# Nanobody edits against an archaeal NifU family protein

An asparagine in one of the target's helices sits against the nanobody's CDR1, with glutamates, lysines and a cluster of hydrophobic residues nearby. The target is an archaeal NifU family SUF system FeS assembly protein, possibly a single domain of it. All structures and binding effects on this page are computed, not measured.

Target sequence: MSWTYNDEVMDRYQNPVKNGRMDNCDIKIDEASTTCGDKVVLYIKTNGNKIEDMRWEGDGCILSVVSTDLFCENSIGKEIRSIKETDDLAFVENFPVKISPGRINCVLLPLRAFRRGAKEK

Starting nanobody: QVQLVESGGGLVQAGGSLRLSCAASGRTSITNYMGWFRQAPGKEREFVAAINGRGESTYYADSVKGRFTISRDNAKNTVYLQMNSLKPEDTAVYYCAADRGFDVSYSDSEYDYWGQGTQVTVSS

Co-folded model of the target and the binder:
Amino acid sequence: MSWTYNDEVMDRYQNPVKNGRMDNCDIKIDEASTTCGDKVVLYIKTNGNKIEDMRWEGDGCILSVVSTDLFCENSIGKEIRSIKETDDLAFVENFPVKISPGRINCVLLPLRAFRRGAKEK
Amino acid sequence: QVQLVESGGGLVQAGGSLRLSCAASGRTSITNYMGWFRQAPGKEREFVAAINGRGESTYYADSVKGRFTISRDNAKNTVYLQMNSLKPEDTAVYYCAADRGFDVSYSDSEYDYWGQGTQVTVSS
Repeated sequence: MSWTYNDEVMDRYQNPVKNGRMDNCDIKIDEASTTCGDKVVLYIKTNGNKIEDMRWEGDGCILSVVSTDLFCENSIGKEIRSIKETDDLAFVENFPVKISPGRINCVLLPLRAFRRGAKEK
Repeated sequence: QVQLVESGGGLVQAGGSLRLSCAASGRTSITNYMGWFRQAPGKEREFVAAINGRGESTYYADSVKGRFTISRDNAKNTVYLQMNSLKPEDTAVYYCAADRGFDVSYSDSEYDYWGQGTQVTVSS
């Protein structure tokens, strides 16, 4: 195997902290990936232009799950516009392990879903 | 949830060198950027340098570029600032900071976690 996941990635995959629905959310985003049946639903509670809480449901590869859970946790307290303006390359470079070009879309899934579905005031 | 402790400050002559360290503990997996800010007496706190989580991208204020180098050792959860060719105008309290943001920020208001600061004094 020419690449491996580290313990941190595997721990988050097995024990996500933002996985679960949010019935009383302000924004719900349903995004299906064109790769291997990955699907994510984002549940977003806002306070003005800032994220109060974000949770997710779905199934996907290790990279999609870990990226989505990290995205949700790191978005709390941030402005919607700031998240939407995040550079794709910067986002991928912050992922805990290096990502092959063929896997970049799995990491970008939550950011792209957010950009397409989160409205500004 | 993240604690940052700076060390390595002190008194040094102009033209000299100093290395600052910032040890991080707690939920360090949620910090995407770590960096250094500084505040001279009577001035606003200003950006010095930042580094991303894997240490592959570095960012510097124009006033320190070429003289300062930021690096990190993720096995030790520690970020370093190597300061060379020091000038009296580098005299300040240096603060380590961490940010959960998705892109680098040069504004101190965007950083979530802060250390207590370490004094650097450069004598002429």

Numbering runs sequentially along each chain, not by an antibody scheme. Edits are always in the binder. Each variant is built on and compared with the reference, the best design so far.

## 1. R27→Y

R27 in CDR1 forms a salt bridge with target E73 but also lies near the like-charged target R12. Predicted binding is about unchanged relative to the reference, which stays. Y27 finds no lasting contact, and binder R100 loses its hydrogen bond to the target's I76 backbone. The arginine's attraction and repulsion may roughly cancel.

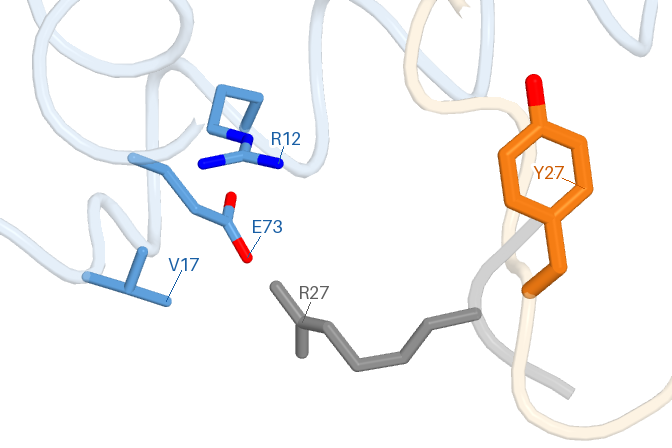
R27→Y near target R12, V17 and E73, with the old side chain gray, the new one orange and target residues blue. Dashes in these pictures mark polar contacts in a single prediction; a bond that most other predictions lack is treated as absent in the text.

## 2. F102→T

F102 in CDR3 nestles among target F71, N74, S75, I83, T86 and F91. In predicted binding, the reference has a large advantage, and the edit is dropped. The variant cannot be placed reliably on the target. A small polar threonine probably leaves this partly hydrophobic pocket unfilled.

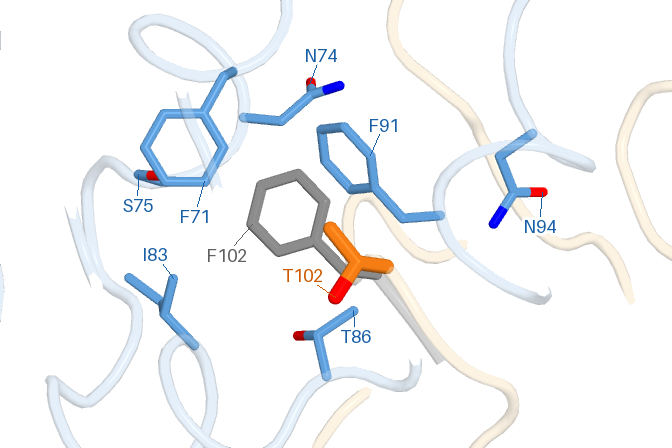
F102→T, laid onto the earlier design's pose, with target F71, N74, S75, I83, T86, F91 and N94.

## 3. F102→L

Leucine replaces the same ring, which lies between target F71, F91 and their neighbors. The variant is predicted to bind less strongly and is set aside. Its position on the target is uncertain. Leucine supplies hydrophobicity, but the pocket seems to need the ring's size and flat shape too.

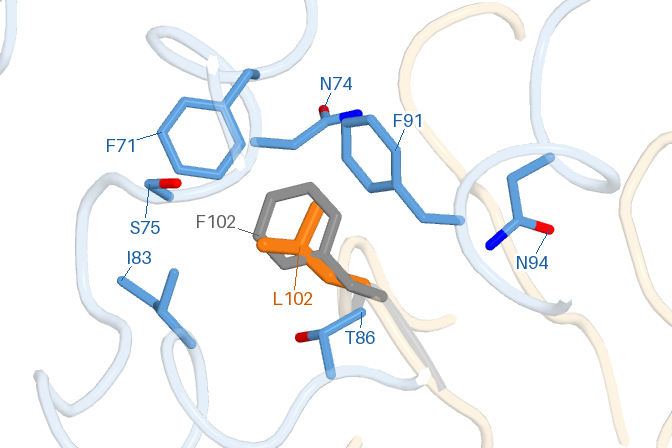
F102→L with target F71, N74, S75, I83, T86, F91 and N94.

## 4. R100→I

R100 in CDR3 hydrogen-bonds to the backbone of target E73 and I76, rests against N74 and sits near the positive K78. The edit leaves the binder's predicted hold far looser and is not kept. No dependable binding geometry emerges. Isoleucine is short and cannot donate side-chain hydrogen bonds, which likely outweighs any relief from K78.

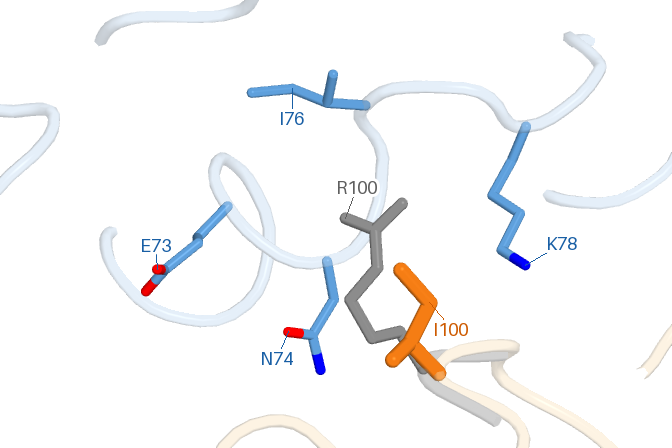
R100→I with target E73, N74, I76 and K78.

## 5. Y33→F

Y33 in CDR1 leans on target N94 and hydrogen-bonds to it. The computed binding is essentially unchanged, so tyrosine stays. F33 still leans on N94 without the hydrogen bond, suggesting that the ring matters more than the hydroxyl.

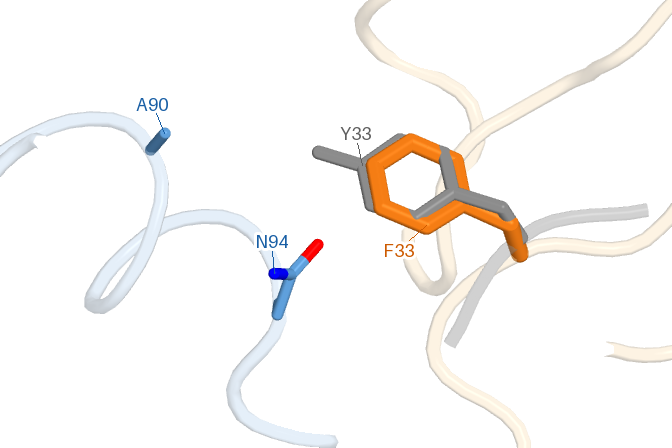
Y33→F with target A90 and N94.

## 6. R27→M

Methionine replaces the arginine that pairs with target E73 and lies close to R12. The prediction is a tie, and the reference stands. Like tyrosine, M27 has no persistent partner, so this position appears to add little overall.

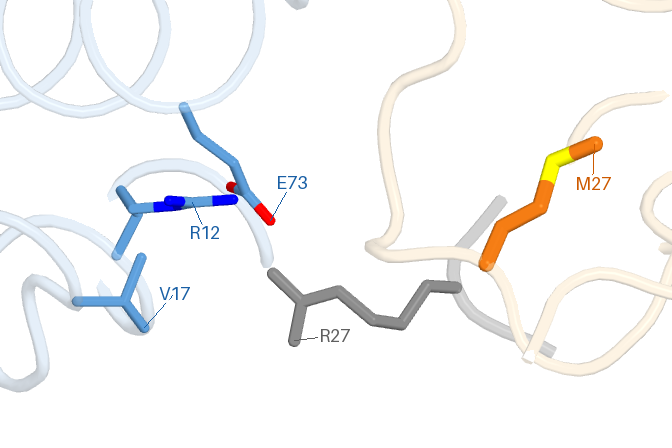
R27→M with target R12, V17 and E73.

## 7. Y33→L

This edit removes both the ring and the hydroxyl that meet target N94. The variant is expected to bind less strongly and is dropped. Its modelled pose is unreliable. Since phenylalanine is tolerated, the likely loss is the flat aromatic face against the asparagine.

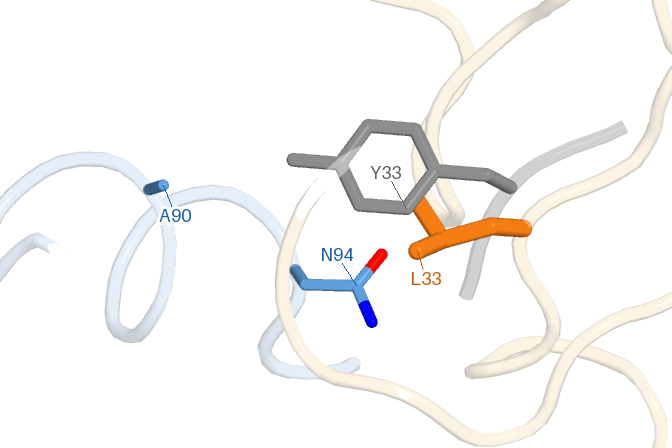
Y33→L with target A90 and N94.

## 8. E56→Q

E56 in CDR2 makes a salt bridge with target K98. The modelled hold stays about as it was, and E56 is retained. Q56 rests against target E93 instead. Binder T28 gains a hydrogen bond to target E8, while binder Y33 no longer presses on N94. The salt bridge seems dispensable, or is offset by these shifts.

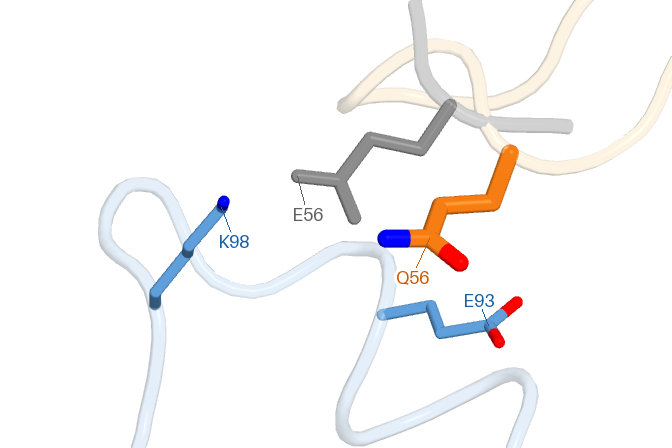
E56→Q with target E93 and K98.

## 9. R54→M

R54 in CDR2 hydrogen-bonds to the backbone of target E93, F95 and V97, and lies along E93, P96, V97 and K98. Predicted binding is weakened, so arginine stays. The variant has no well-defined placement. Methionine offers a long chain but no donors for the backbone carbonyls where this helix runs into a loop, which probably explains the loss.

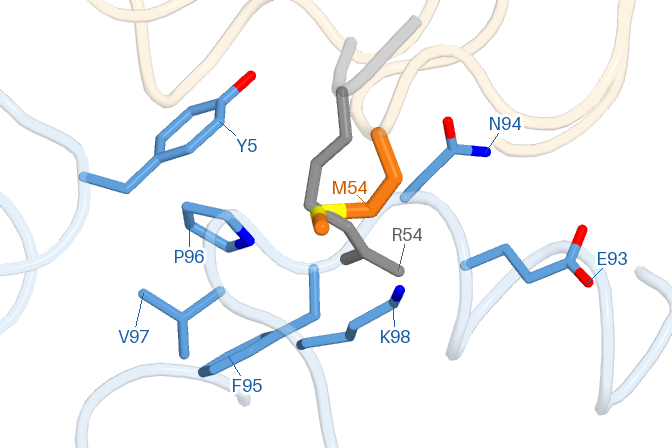
R54→M with target Y5, E93, N94, F95, P96, V97 and K98.

## 10. S57→R

S57 in CDR2 hydrogen-bonds to target E93. The predicted advantage goes to the variant, which becomes the reference. R57 forms a salt bridge with E93 and reaches target L89. Opposite charge and extra length plausibly suit this acidic spot better than a short hydroxyl does.

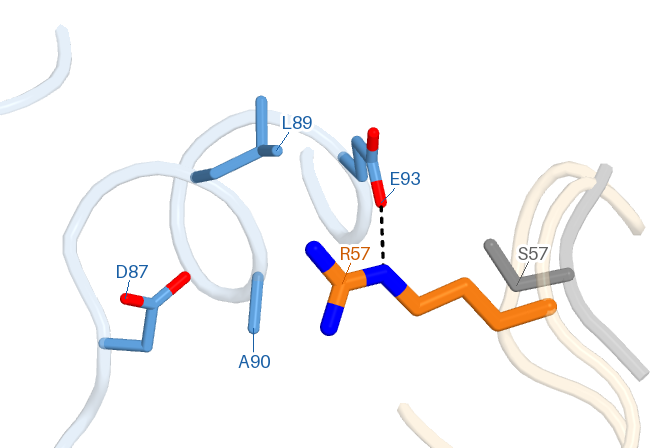
S57→R with target D87, L89, A90 and E93.

## 11. G53→R

G53 in CDR2 only grazes target N94. The variant is predicted to bind far more strongly and takes over as the reference. R53 makes a salt bridge with target E8, lies against N94 and P96, and hydrogen-bonds with N94, with both residues' backbones taking part. Binder Y33 also picks up its hydrogen bond to N94 again. Arginine appears to fill space that glycine leaves empty while reaching an acidic partner.

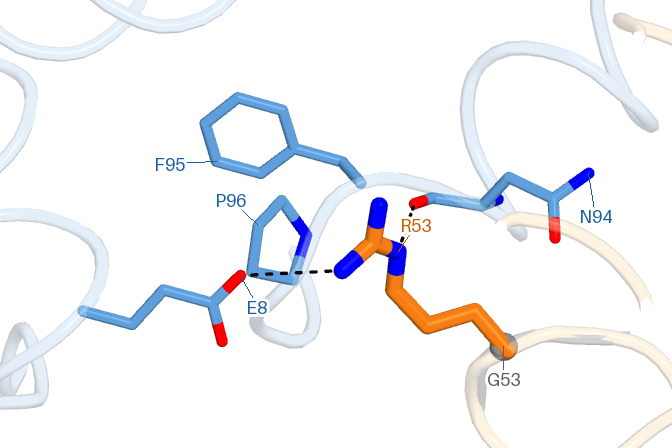
G53→R with target E8, N94, F95 and P96.

## 12. R100→K

R100 donates hydrogen bonds to the target backbone at E73 and I76, beside N74 and K78. Lysine leaves the predicted hold tighter and is carried forward. K100 keeps the I76 bond and the contact with N74, and its own backbone now bonds to N74. Binder R27 settles against target E73, and the backbone of binder I30 bonds to N74. Given the isoleucine result, the site seems to want a long, positive donor, and the slimmer lysine may let neighboring loops seat better.

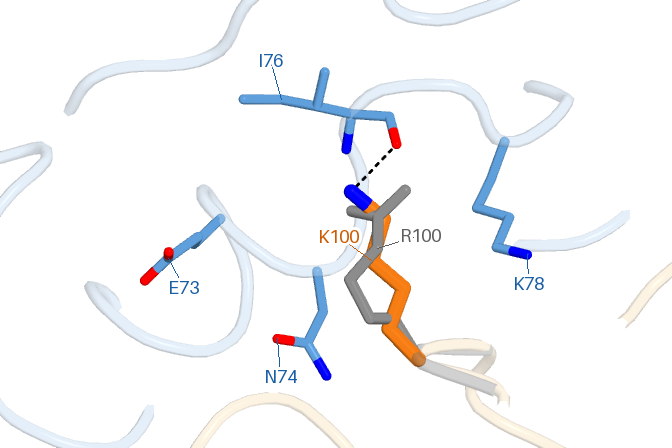
R100→K with target E73, N74, I76 and K78.

## 13. Y33→S + N52→I

Y33 rests on and hydrogen-bonds to target N94, while N52 in CDR2 just brushes E93 and N94. Computed binding is weakened, and neither edit is kept. S33 hardly reaches N94, and I52 lies against E93. The backbone of binder F102 gains a bond to N94, and binder D103 meets target A90. Losing the ring would fit the earlier results at position 33, but the two edits cannot be separated.

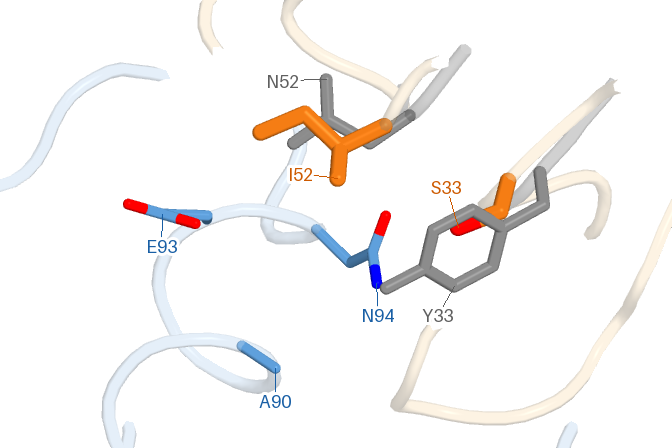
Y33→S + N52→I with target A90, E93 and N94.

## 14. N32→M

N32 in CDR1 sits against target N94. The modelled comparison is a tie, so asparagine remains. M32 keeps that contact. Binder R53 loses its bond to the N94 backbone and binder R54 its contact with target P96, while binder E56 is no longer near the like-charged E93. These small changes may balance out.

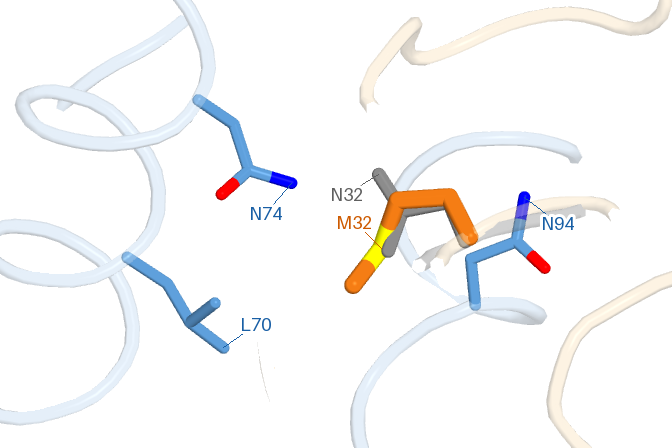
N32→M with target L70, N74 and N94.

## 15. D99→Y + D103→T

In CDR3, D99 forms a salt bridge with target K78, and D103 skims target T86, D87 and A90. The variant is expected to bind more strongly, and both edits enter the reference. Y99 only grazes K78 and T103 only grazes T86, while binder N32 gains a hydrogen bond to target N74. The contacts do not clearly explain the gain. Removing negative charge near D87 could help, but neither edit is tested alone.

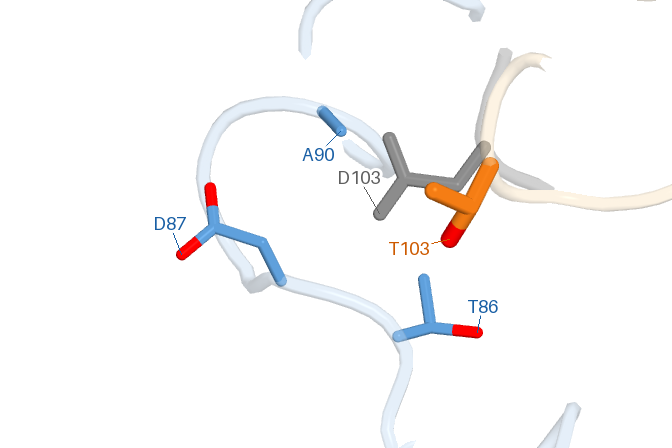
D103→T with target T86, D87 and A90.

## 16. F102→Y

Tyrosine adds a hydroxyl to the ring held among target F71, N74, S75, I83, T86 and F91. The predicted hold becomes far looser, and the edit is discarded. Y102 hydrogen-bonds to N74 and, through its backbone, to N94. It still touches T86 and F91 but loses F71, S75 and I83. Binder N32 loses its bond to N74, and binder E56 and R57 ease away from target E93. The hydroxyl probably keeps the ring from seating fully in the pocket.

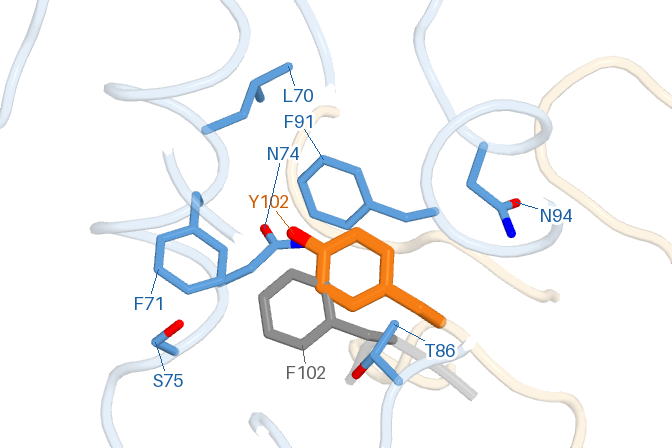
F102→Y with target L70, F71, N74, S75, T86, F91 and N94.

## 17. R57→K

R57 lies against target E93 and forms a salt bridge with it. Predicted binding is about the same, and arginine stays. K57 makes the same contacts, so either long, positive side chain appears to serve.

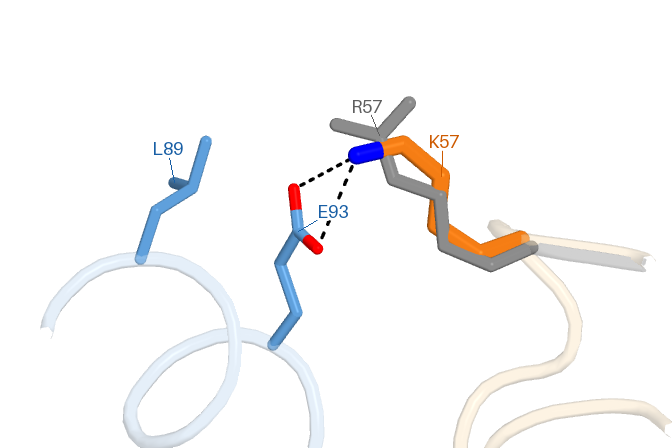
R57→K with target L89 and E93.

## 18. Y33→L

Leucine is tried again on the current reference, where Y33 still rests on and hydrogen-bonds to target N94. The computed advantage lies with the reference, which is kept. L33 makes no stable contact. Binder R53 loses the bond from its backbone to N94 and binder K100 loses touch with target K78, although binder R57 now meets A90. The ring likely both covers N94 and supports its neighbors.

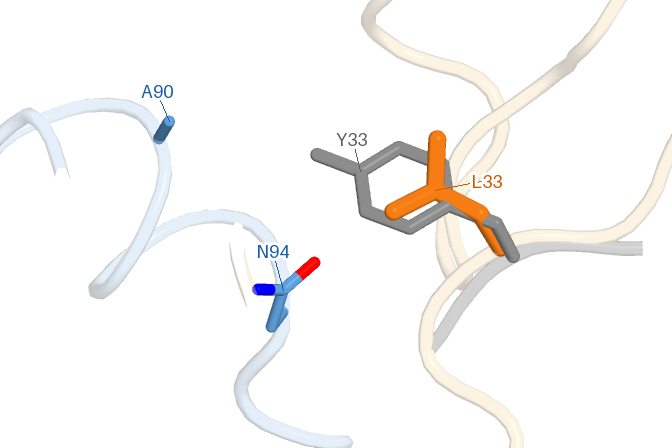
Y33→L with target A90 and N94.

## The final design

The best design carries G53→R + S57→R + D99→Y + R100→K + D103→T. It is predicted to bind far better than the starting nanobody, and its modelled interface is well defined.

Final sequence: QVQLVESGGGLVQAGGSLRLSCAASGRTSITNYMGWFRQAPGKEREFVAAINRRGERTYYADSVKGRFTISRDNAKNTVYLQMNSLKPEDTAVYYCAAYKGFTVSYSDSEYDYWGQGTQVTVSS

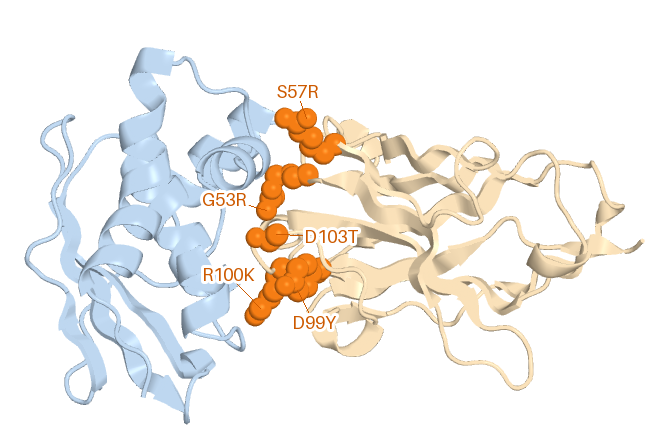
The final complex, with the target pale blue, the binder pale orange and side chains that differ from the start as orange spheres.

## What the target wants

The predictions favor phenylalanine at binder position 102, in the pocket lined by target F71, I83 and F91. They also favor an aromatic ring at 33 against target N94, with the hydroxyl optional.

Long, positive side chains suit the other key positions. In CDR2 these are arginine at 53 for target E8 and N94, arginine at 54 for the backbone from V92 to V97, and arginine or lysine at 57 for E93. In CDR3, lysine at 100 is preferred beside target N74 and I76. Y99 and T103 are supported only as a pair.

Binder positions 27, 32 and 56 tolerate the edits tried, so a salt bridge alone does not mark a key position. The predictions argue against shrinking or hydroxylating F102, removing the ring at 33, and replacing the donors at 54 or 100 with hydrophobic side chains.